Client: The target is a LuxR family transcriptional regulator from Gordonia, possibly just one domain of it: MTNAIVREHYSSPVLSDREVDVLVRWVADRPMREIARDLFITDATVRTHLVRIRGKYRAAGRPATTKIALLVRAIEDGYTTINEIAASVGRANAPAAQPCDGAVRRPGRLAG

The starting nanobody, numbered sequentially along its chain, is: EVQLVESGGGLVQAGGSLRLSCVASGIEVFLQEMAWYRQPPGNERDWVATIKHGNIEYADSVKGRFTVSRDNAKNTLYLQMNSLEPEDTATYYCWDKNSKIWGQGTLVTVSS

Backbone model:
């Protein structure tokens, strides 16, 4: 019953850690500004990473120019799963009872 | 807005098992580089394990005994701890590198 986890189904391009960070957020349909903010980079840098990701997939014989095509590649290569994306979509579509935009709650800190 | 809440700590006999949970809000767990740390009584926080995009690394002291996993539907990170030893006694913390937020910690006590 112990499986060695091996991704042998497709030729995988070698994506950098930062490229994977961008890819998984992009295919989870996060706005580019949100991706940039979360990764502490610019929108231009996010776009540059996406160009490089697409180039790497093309060089591997697995071109992916659309977001949906990139999603398929990310799932094939094990960077995310359909269940992860489905859960993320379910949370995004939940009723808009957002928590208040409040101060970060930290023990022993008053409003700052 | 980011919150991490650990639970599942308690008293367990040596050789026993315990599963810790870290429920996240304000982030999607599968998108993050996250880690487990522990702080033995009177000592500094020690790294235990890191998960990023499904790749998991463990400290040598816990390899083969501890397992990190996720449940993306519940937005929860887990630490399964087996073959516990008294040296594993510590407060265990969940940490999200992207937001730099720590959880409050959950105490694990392993008795001989």
């Amino acid at each position: 019953m112990t499986n060695a986890i091996v991704r042998e189904h497709y030729s995988s391009p070698v994506l950098s850690d930062r490229e994977v960070d961008v890819l998984v957020r992009w295919v989870a349909d996060r706005p580019m500004r949100e991706i940039a903010r979360d990764l502490f980079i610019t929108d231009a840098t996010v776009r540059t990473h996406l160009v490089r990701i697409r180039g790497k997939y093309r060089a591997a014989g697995r071109p992916a120019t659309t977001k949906i095509a990139l999603l398929v590649r990310a799932i094939e290569d094990g960077y995310t799963t359909i269940n992860e994306i489905a859960a993320s979509v379910g949370r995004a579509n939940a009723p808009a009872a957002q928590p208040c935009d409040g101060a970060v709650r930290r023990p022993g800190r008053l409003a700052g | 807005e980011v919150q991490l809440v650990e639970s599942g700590g308690g008293l367990v006999q040596a050789g026993g098992s315990l599963r810790l949970s870290c429920v996240a809000s304000g982030i999607e767990v599968f998108l993050q580089e996250m880690a487990w740390y522990r702080q033995p009584p009177g000592n500094e926080r020690d790294w235990v394990a890191t998960i990023k995009h499904g790749n998991i690394e463990y400290a040598d002291s816990v390899k083969g005994r501890f397992t990190v996993s996720r449940d993306n539907a519940k937005n929860t990170l887990y630490l399964q701890m087996n073959s516990l030893e008294p040296e594993d006694t510590a407060t265990y913390y969940c940490w999200d590198k992207n937001s730099k937020i720590w959880g409050q910690g959950t105490l694990v006590t392993v008795s001989s």

How does it sit?

Consultant: Every structure and outcome here is computed, with no affinity measured. The nanobody lies against a mostly helical surface. In CDR1, E28 forms salt bridges with target R30 and R91, F30 rests against target E84, I85 and S88, and L31 against target V24 and R25. Q32 and the L31 backbone hydrogen-bond to that R25. In CDR2, K52 and H53 engage target D21, while framework residues R70, N72 and N75 cover target E84 and R91.

Client: What do E28D and F30Y do together in CDR1?

Consultant: Predicted binding is weaker. They shorten the acid that pairs with the target's arginines and add a hydroxyl to the ring beside target I85. No reliable pose emerges, and the two effects can't be separated.

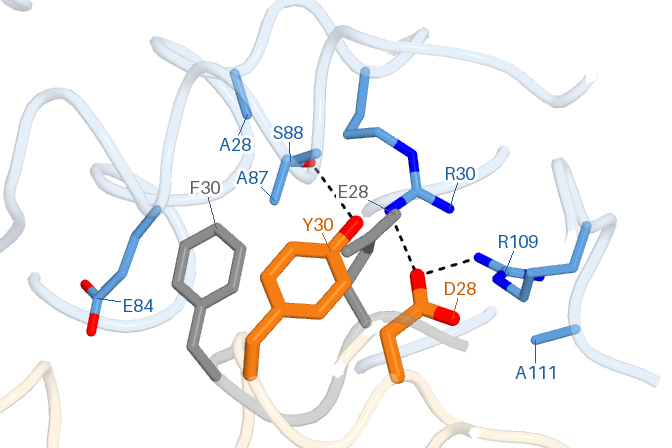
E28D and F30Y near target R30, E84 and S88, with old side chains gray, new ones orange and target residues blue. Only one of the repeated predictions is pictured each time, with dashes for its possible hydrogen bonds; the text follows the consensus of the predictions, so the two can differ.

Client: And L31Y with H53S?

Consultant: The pair weakens predicted binding. Tyrosine adds bulk by target V24, and serine may be too short to replace histidine's hydrogen bond to target D21. The placement is too uncertain to check either idea.

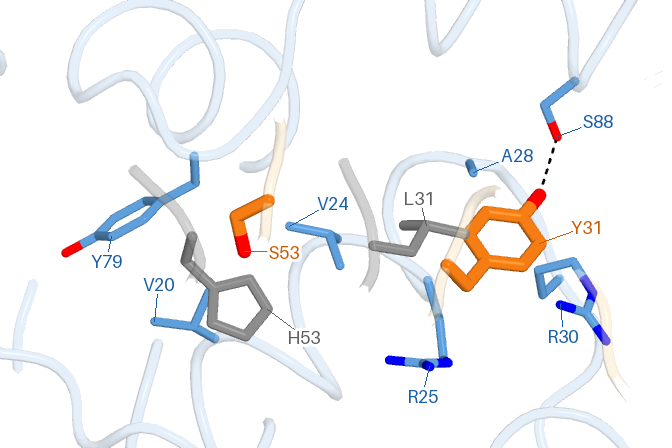
L31Y and H53S with target V20, V24 and R25.

Client: What about F30Y alone?

Consultant: Binding is predicted to be weaker. In this background the hydroxyl may disturb the ring's fit against target E84, I85 and S88, though there is no dependable pose to show it.

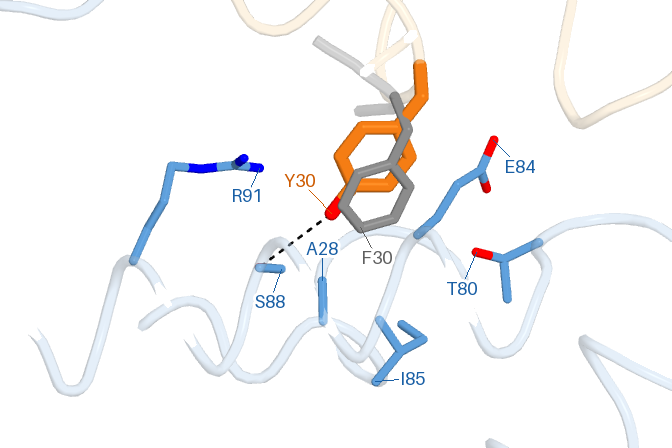
F30Y beside target E84, I85 and S88.

Client: Suppose the step is E28Q with L31Q?

Consultant: Expected binding weakens, and the pose is unresolved. One glutamine removes the charge that attracts target R30 and R91, while the other puts a polar group by hydrophobic target V24. Either could cost something.

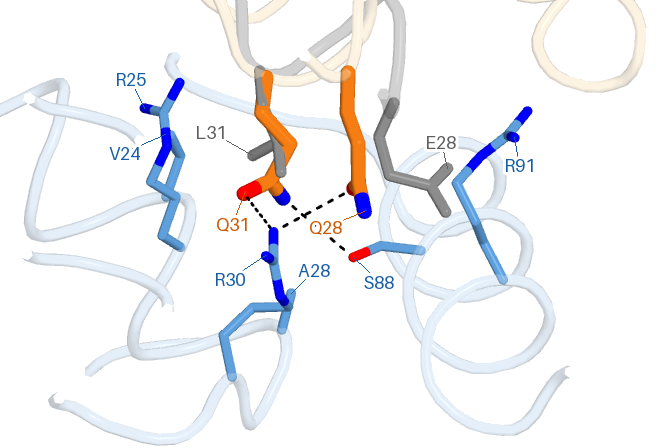
E28Q and L31Q near target V24, R25, R30 and R91.

Client: How do F30Y and H53F fare?

Consultant: Predicted binding is weaker, with no trustworthy placement. Phenylalanine cannot make histidine's hydrogen bond to target D21, but F30Y is already unfavorable alone, so H53F's share is unknown.

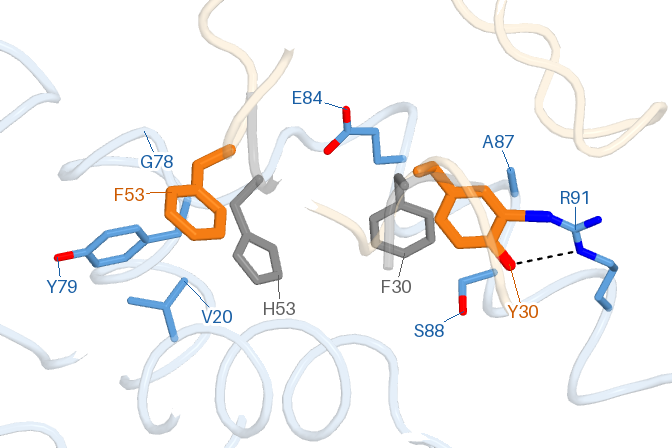
F30Y and H53F with target V20, Y79, E84 and S88.

Client: And E28D by itself?

Consultant: It gives weaker predicted binding. The charge survives, so the likely issue is reach: aspartate is one carbon shorter and may miss target R30 and R91. The new contacts remain uncertain.

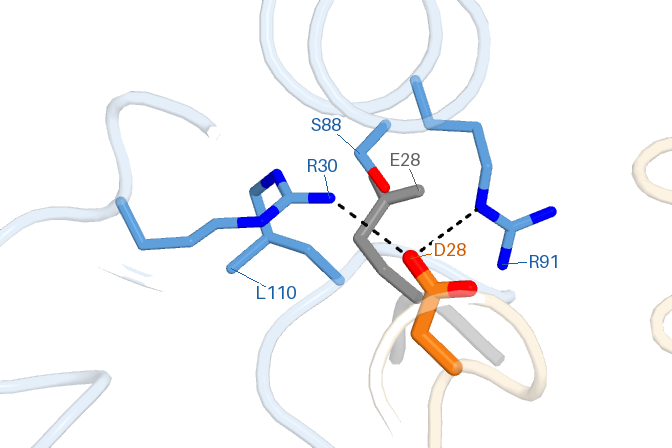
E28D near target R30, S88 and R91.

Client: What happens with F30N and L31R?

Consultant: Modelled binding is weaker, without a settled pose. Two hydrophobic side chains facing target I85 and V24 turn polar, and the new arginine might also repel target R25.

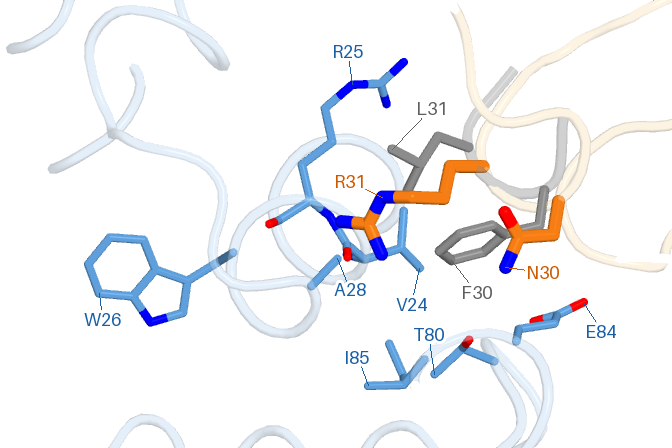
F30N and L31R laid onto the earlier pose, with target V24, R25, E84 and I85.

Client: What about H53R in CDR2?

Consultant: Predicted binding is much stronger. Histidine offers target D21 a hydrogen bond, whereas arginine forms salt bridges with both D17 and D21 and still touches target V20. Its length and charge appear to suit this acidic patch. Elsewhere, binder A73 gains a backbone hydrogen bond to target R91 and binder K100 meets target F40, while binder F30 leaves target I85. This becomes the best design so far.

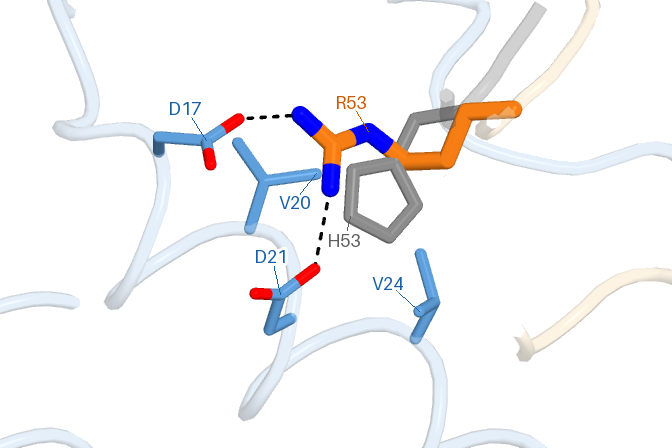
H53R with target D17, V20, D21 and V24.

Client: Building on that, G54K and S99N?

Consultant: They strengthen predicted binding, and both carry forward. Neither old residue has a steady target contact. Now K54 in CDR2 hydrogen-bonds to the backbone of target G78, and N99 in CDR3 to target R37. Longer polar side chains plausibly bridge those gaps, though neither earns the credit alone. Binder R53 settles against target Y79 and loses both salt bridges, so those seem dispensable.

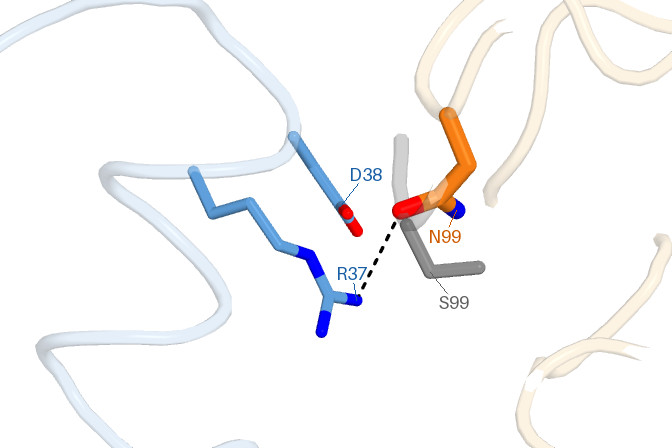
S99N with target R37 and D38.

Client: How does L31Y do on that design?

Consultant: Far weaker binding is predicted, and no clear pose forms. Leucine now nestles among target V24, R25, A28 and R30, a spot that may not accommodate tyrosine's broad ring.

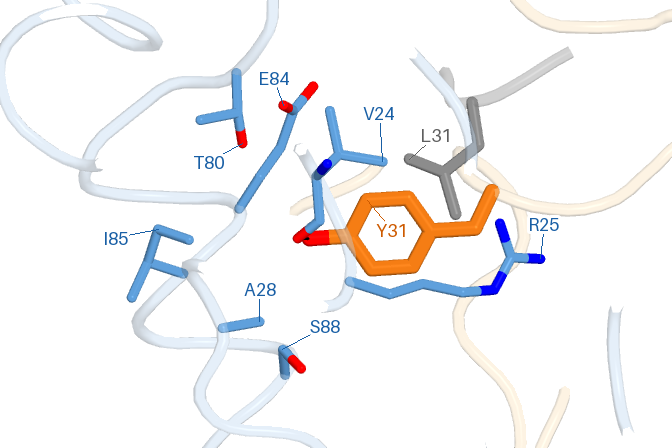
L31Y near target V24, R25 and A28.

Client: And I27R with F30Y?

Consultant: Predicted binding comes out stronger, making this the best design so far. In CDR1, I27 has no lasting target contact, but R27 forms salt bridges with target E34 and D38, despite the like charge of target R37 nearby. Y30 keeps the ring's contact with target E84 and gives up S88, and binder L31 loses target A28. The salt bridges are a plausible source of the gain, but I27R is never tested alone, and tyrosine may behave differently in this background.

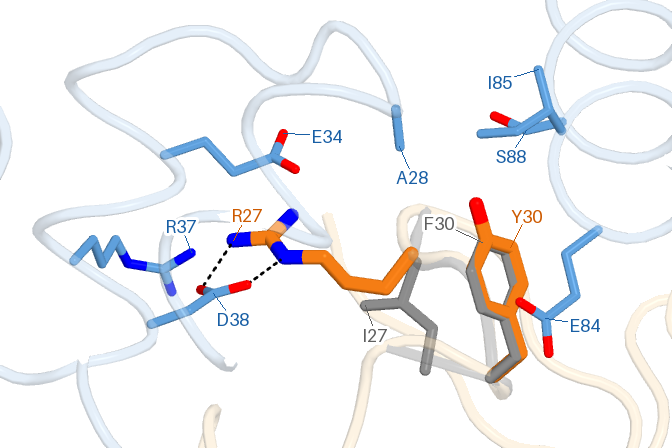
I27R and F30Y with target E34, R37, D38 and E84.

Client: From there, R27K and R53F?

Consultant: Predicted binding is far weaker, with the placement in doubt. Lysine keeps the charge but may span target E34 and D38 less well. Phenylalanine lacks a side-chain donor for the hydrogen bond R53 now makes to the target's G78 backbone. Either could matter.

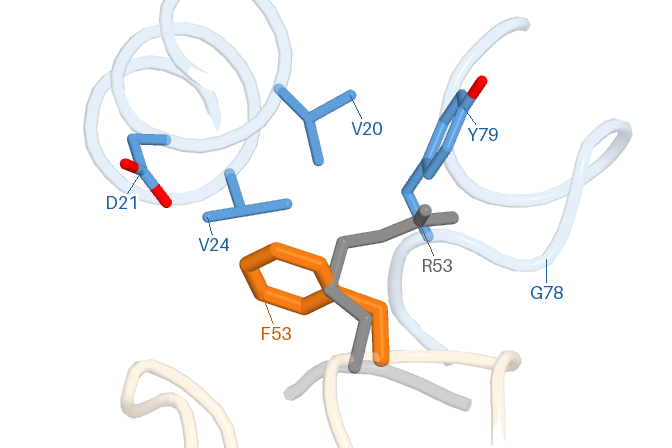
R53F with target V20, G78 and Y79.

Client: What about Y30K with N98T?

Consultant: Expected binding becomes much weaker, and no pose is convincing. Lysine could pair with target E84 but gives up the ring lying against it. In CDR3, threonine may not reproduce N98's hydrogen bond to the backbone of target D38.

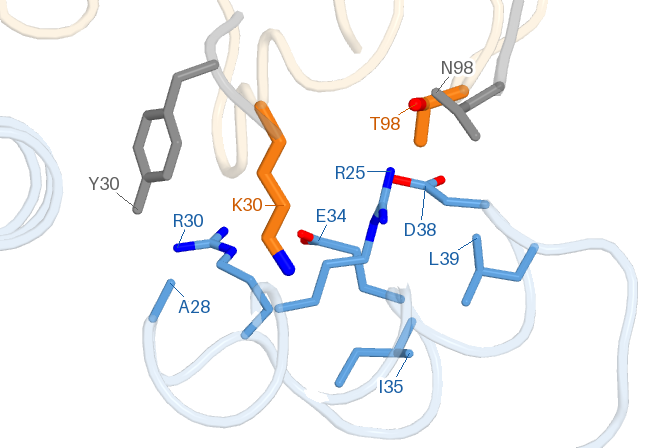
Y30K and N98T laid onto the earlier pose, with target R30, E34, D38 and L39.

Client: And Y30S with R53V?

Consultant: Together they greatly weaken predicted binding. Both side chains shrink, presumably giving up contact with target E84 on one side and V20, G78 and Y79 on the other. No reliable structure confirms this.

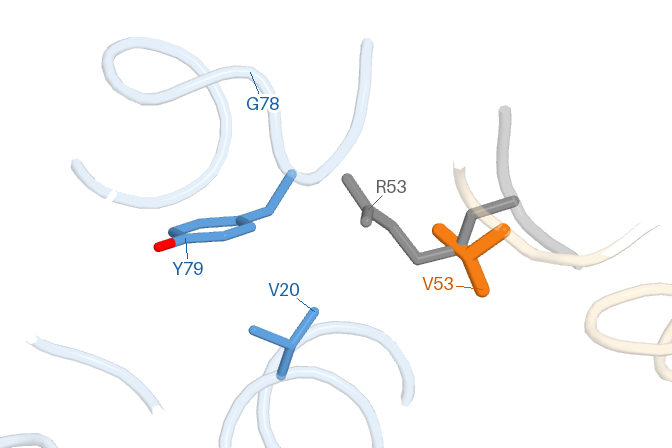
R53V laid onto the earlier pose, with target V20, G78 and Y79.

Client: What does L31R do alone?

Consultant: Binding is predicted to be much weaker, and the pose is uncertain. A positive charge replaces the leucine lying by target V24, R25 and R30, so repulsion from those arginines may contribute.

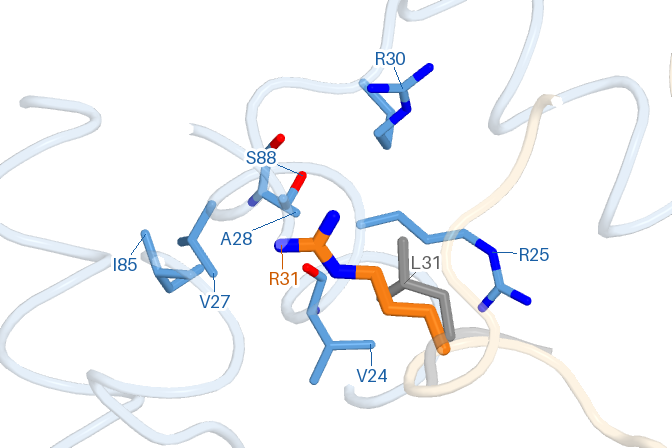
L31R laid onto the earlier pose, with target V24, R25 and R30.

Client: And L31F?

Consultant: Much weaker predicted binding follows. Phenylalanine keeps leucine's contacts and adds target A28, and binder Y30 gains a hydrogen bond to target T80. However, binder R27 loses its salt bridge to target E34, and binder N98 no longer lies against target D38. The ring may shift the interface, though these changes hardly explain so large a drop.

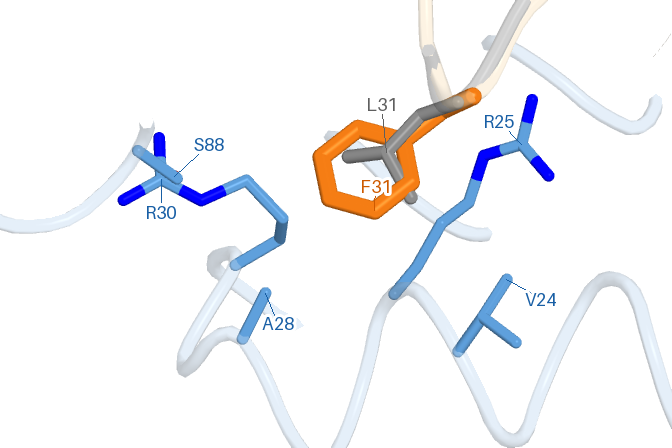
L31F among target V24, R25, A28 and R30.

Client: What about Y30I?

Consultant: Predicted binding is far weaker, with no dependable placement. Isoleucine is hydrophobic but branched, which suggests that a flat ring fits better against target E84.

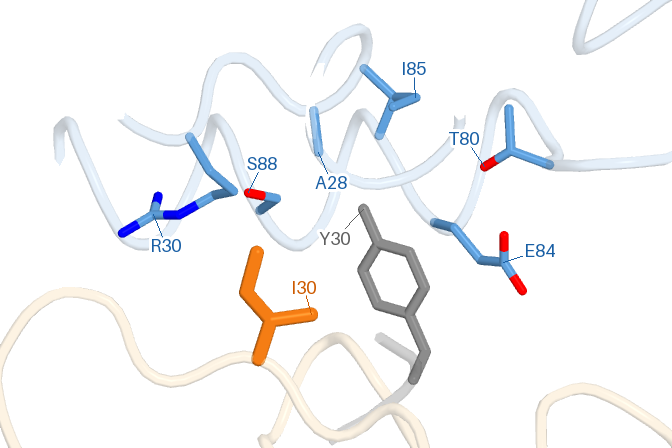
Y30I laid onto the earlier pose, with target T80, E84 and I85.

Client: And Y30I with K54R?

Consultant: That pair also makes modelled binding much weaker and leaves the pose unresolved. K54 by now only grazes target G78, and arginine keeps its charge. Y30I alone causes a large loss, so this says little about K54R.

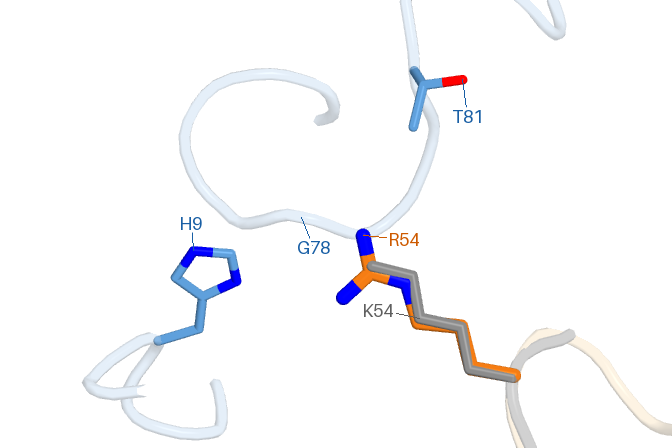
K54R laid onto the earlier pose, with target H9, G78 and T81.

Client: Which design is best overall?

Consultant: The one carrying I27R, F30Y, H53R, G54K and S99N. Its predicted binding is much stronger than the start's, and its modelled interface is confident. The sequence is: EVQLVESGGGLVQAGGSLRLSCVASGREVYLQEMAWYRQPPGNERDWVATIKRKNIEYADSVKGRFTVSRDNAKNTLYLQMNSLEPEDTATYYCWDKNNKIWGQGTLVTVSS

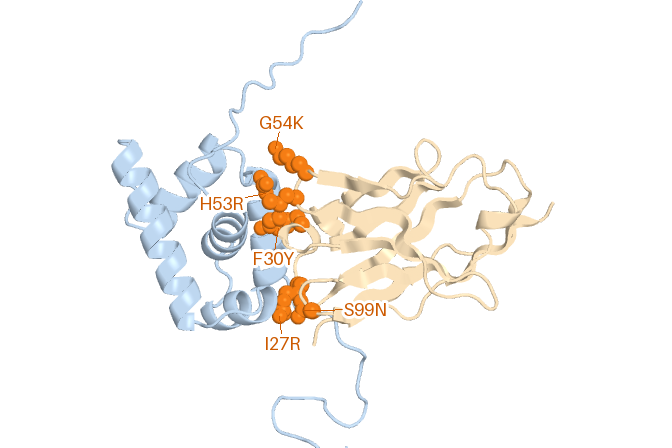
The final complex, with the target pale blue, the binder pale orange and the side chains changed from the start as orange spheres.

Client: So what does this target want from a binder?

Consultant: The predictions favor long charged side chains around a closely fitted CDR1. That means arginine at binder position 27 for target E34 and D38, glutamate at 28 for target R91, an aromatic ring at 30 against target E84, and leucine at 31 by target V24 and R25. In CDR2, they favor arginine at 53, contacting target V20, G78 and Y79, beside the untested K52, which pairs with target D21. Binder asparagines 98 and 99 both hydrogen-bond to target D38 in the final model, though neither is tested alone.

The predictions argue against shortening E28, dropping the ring at 30, or putting an aromatic or positive residue at 31. Replacing R53 with a hydrophobic residue also looks risky, but that evidence comes only from paired mutations.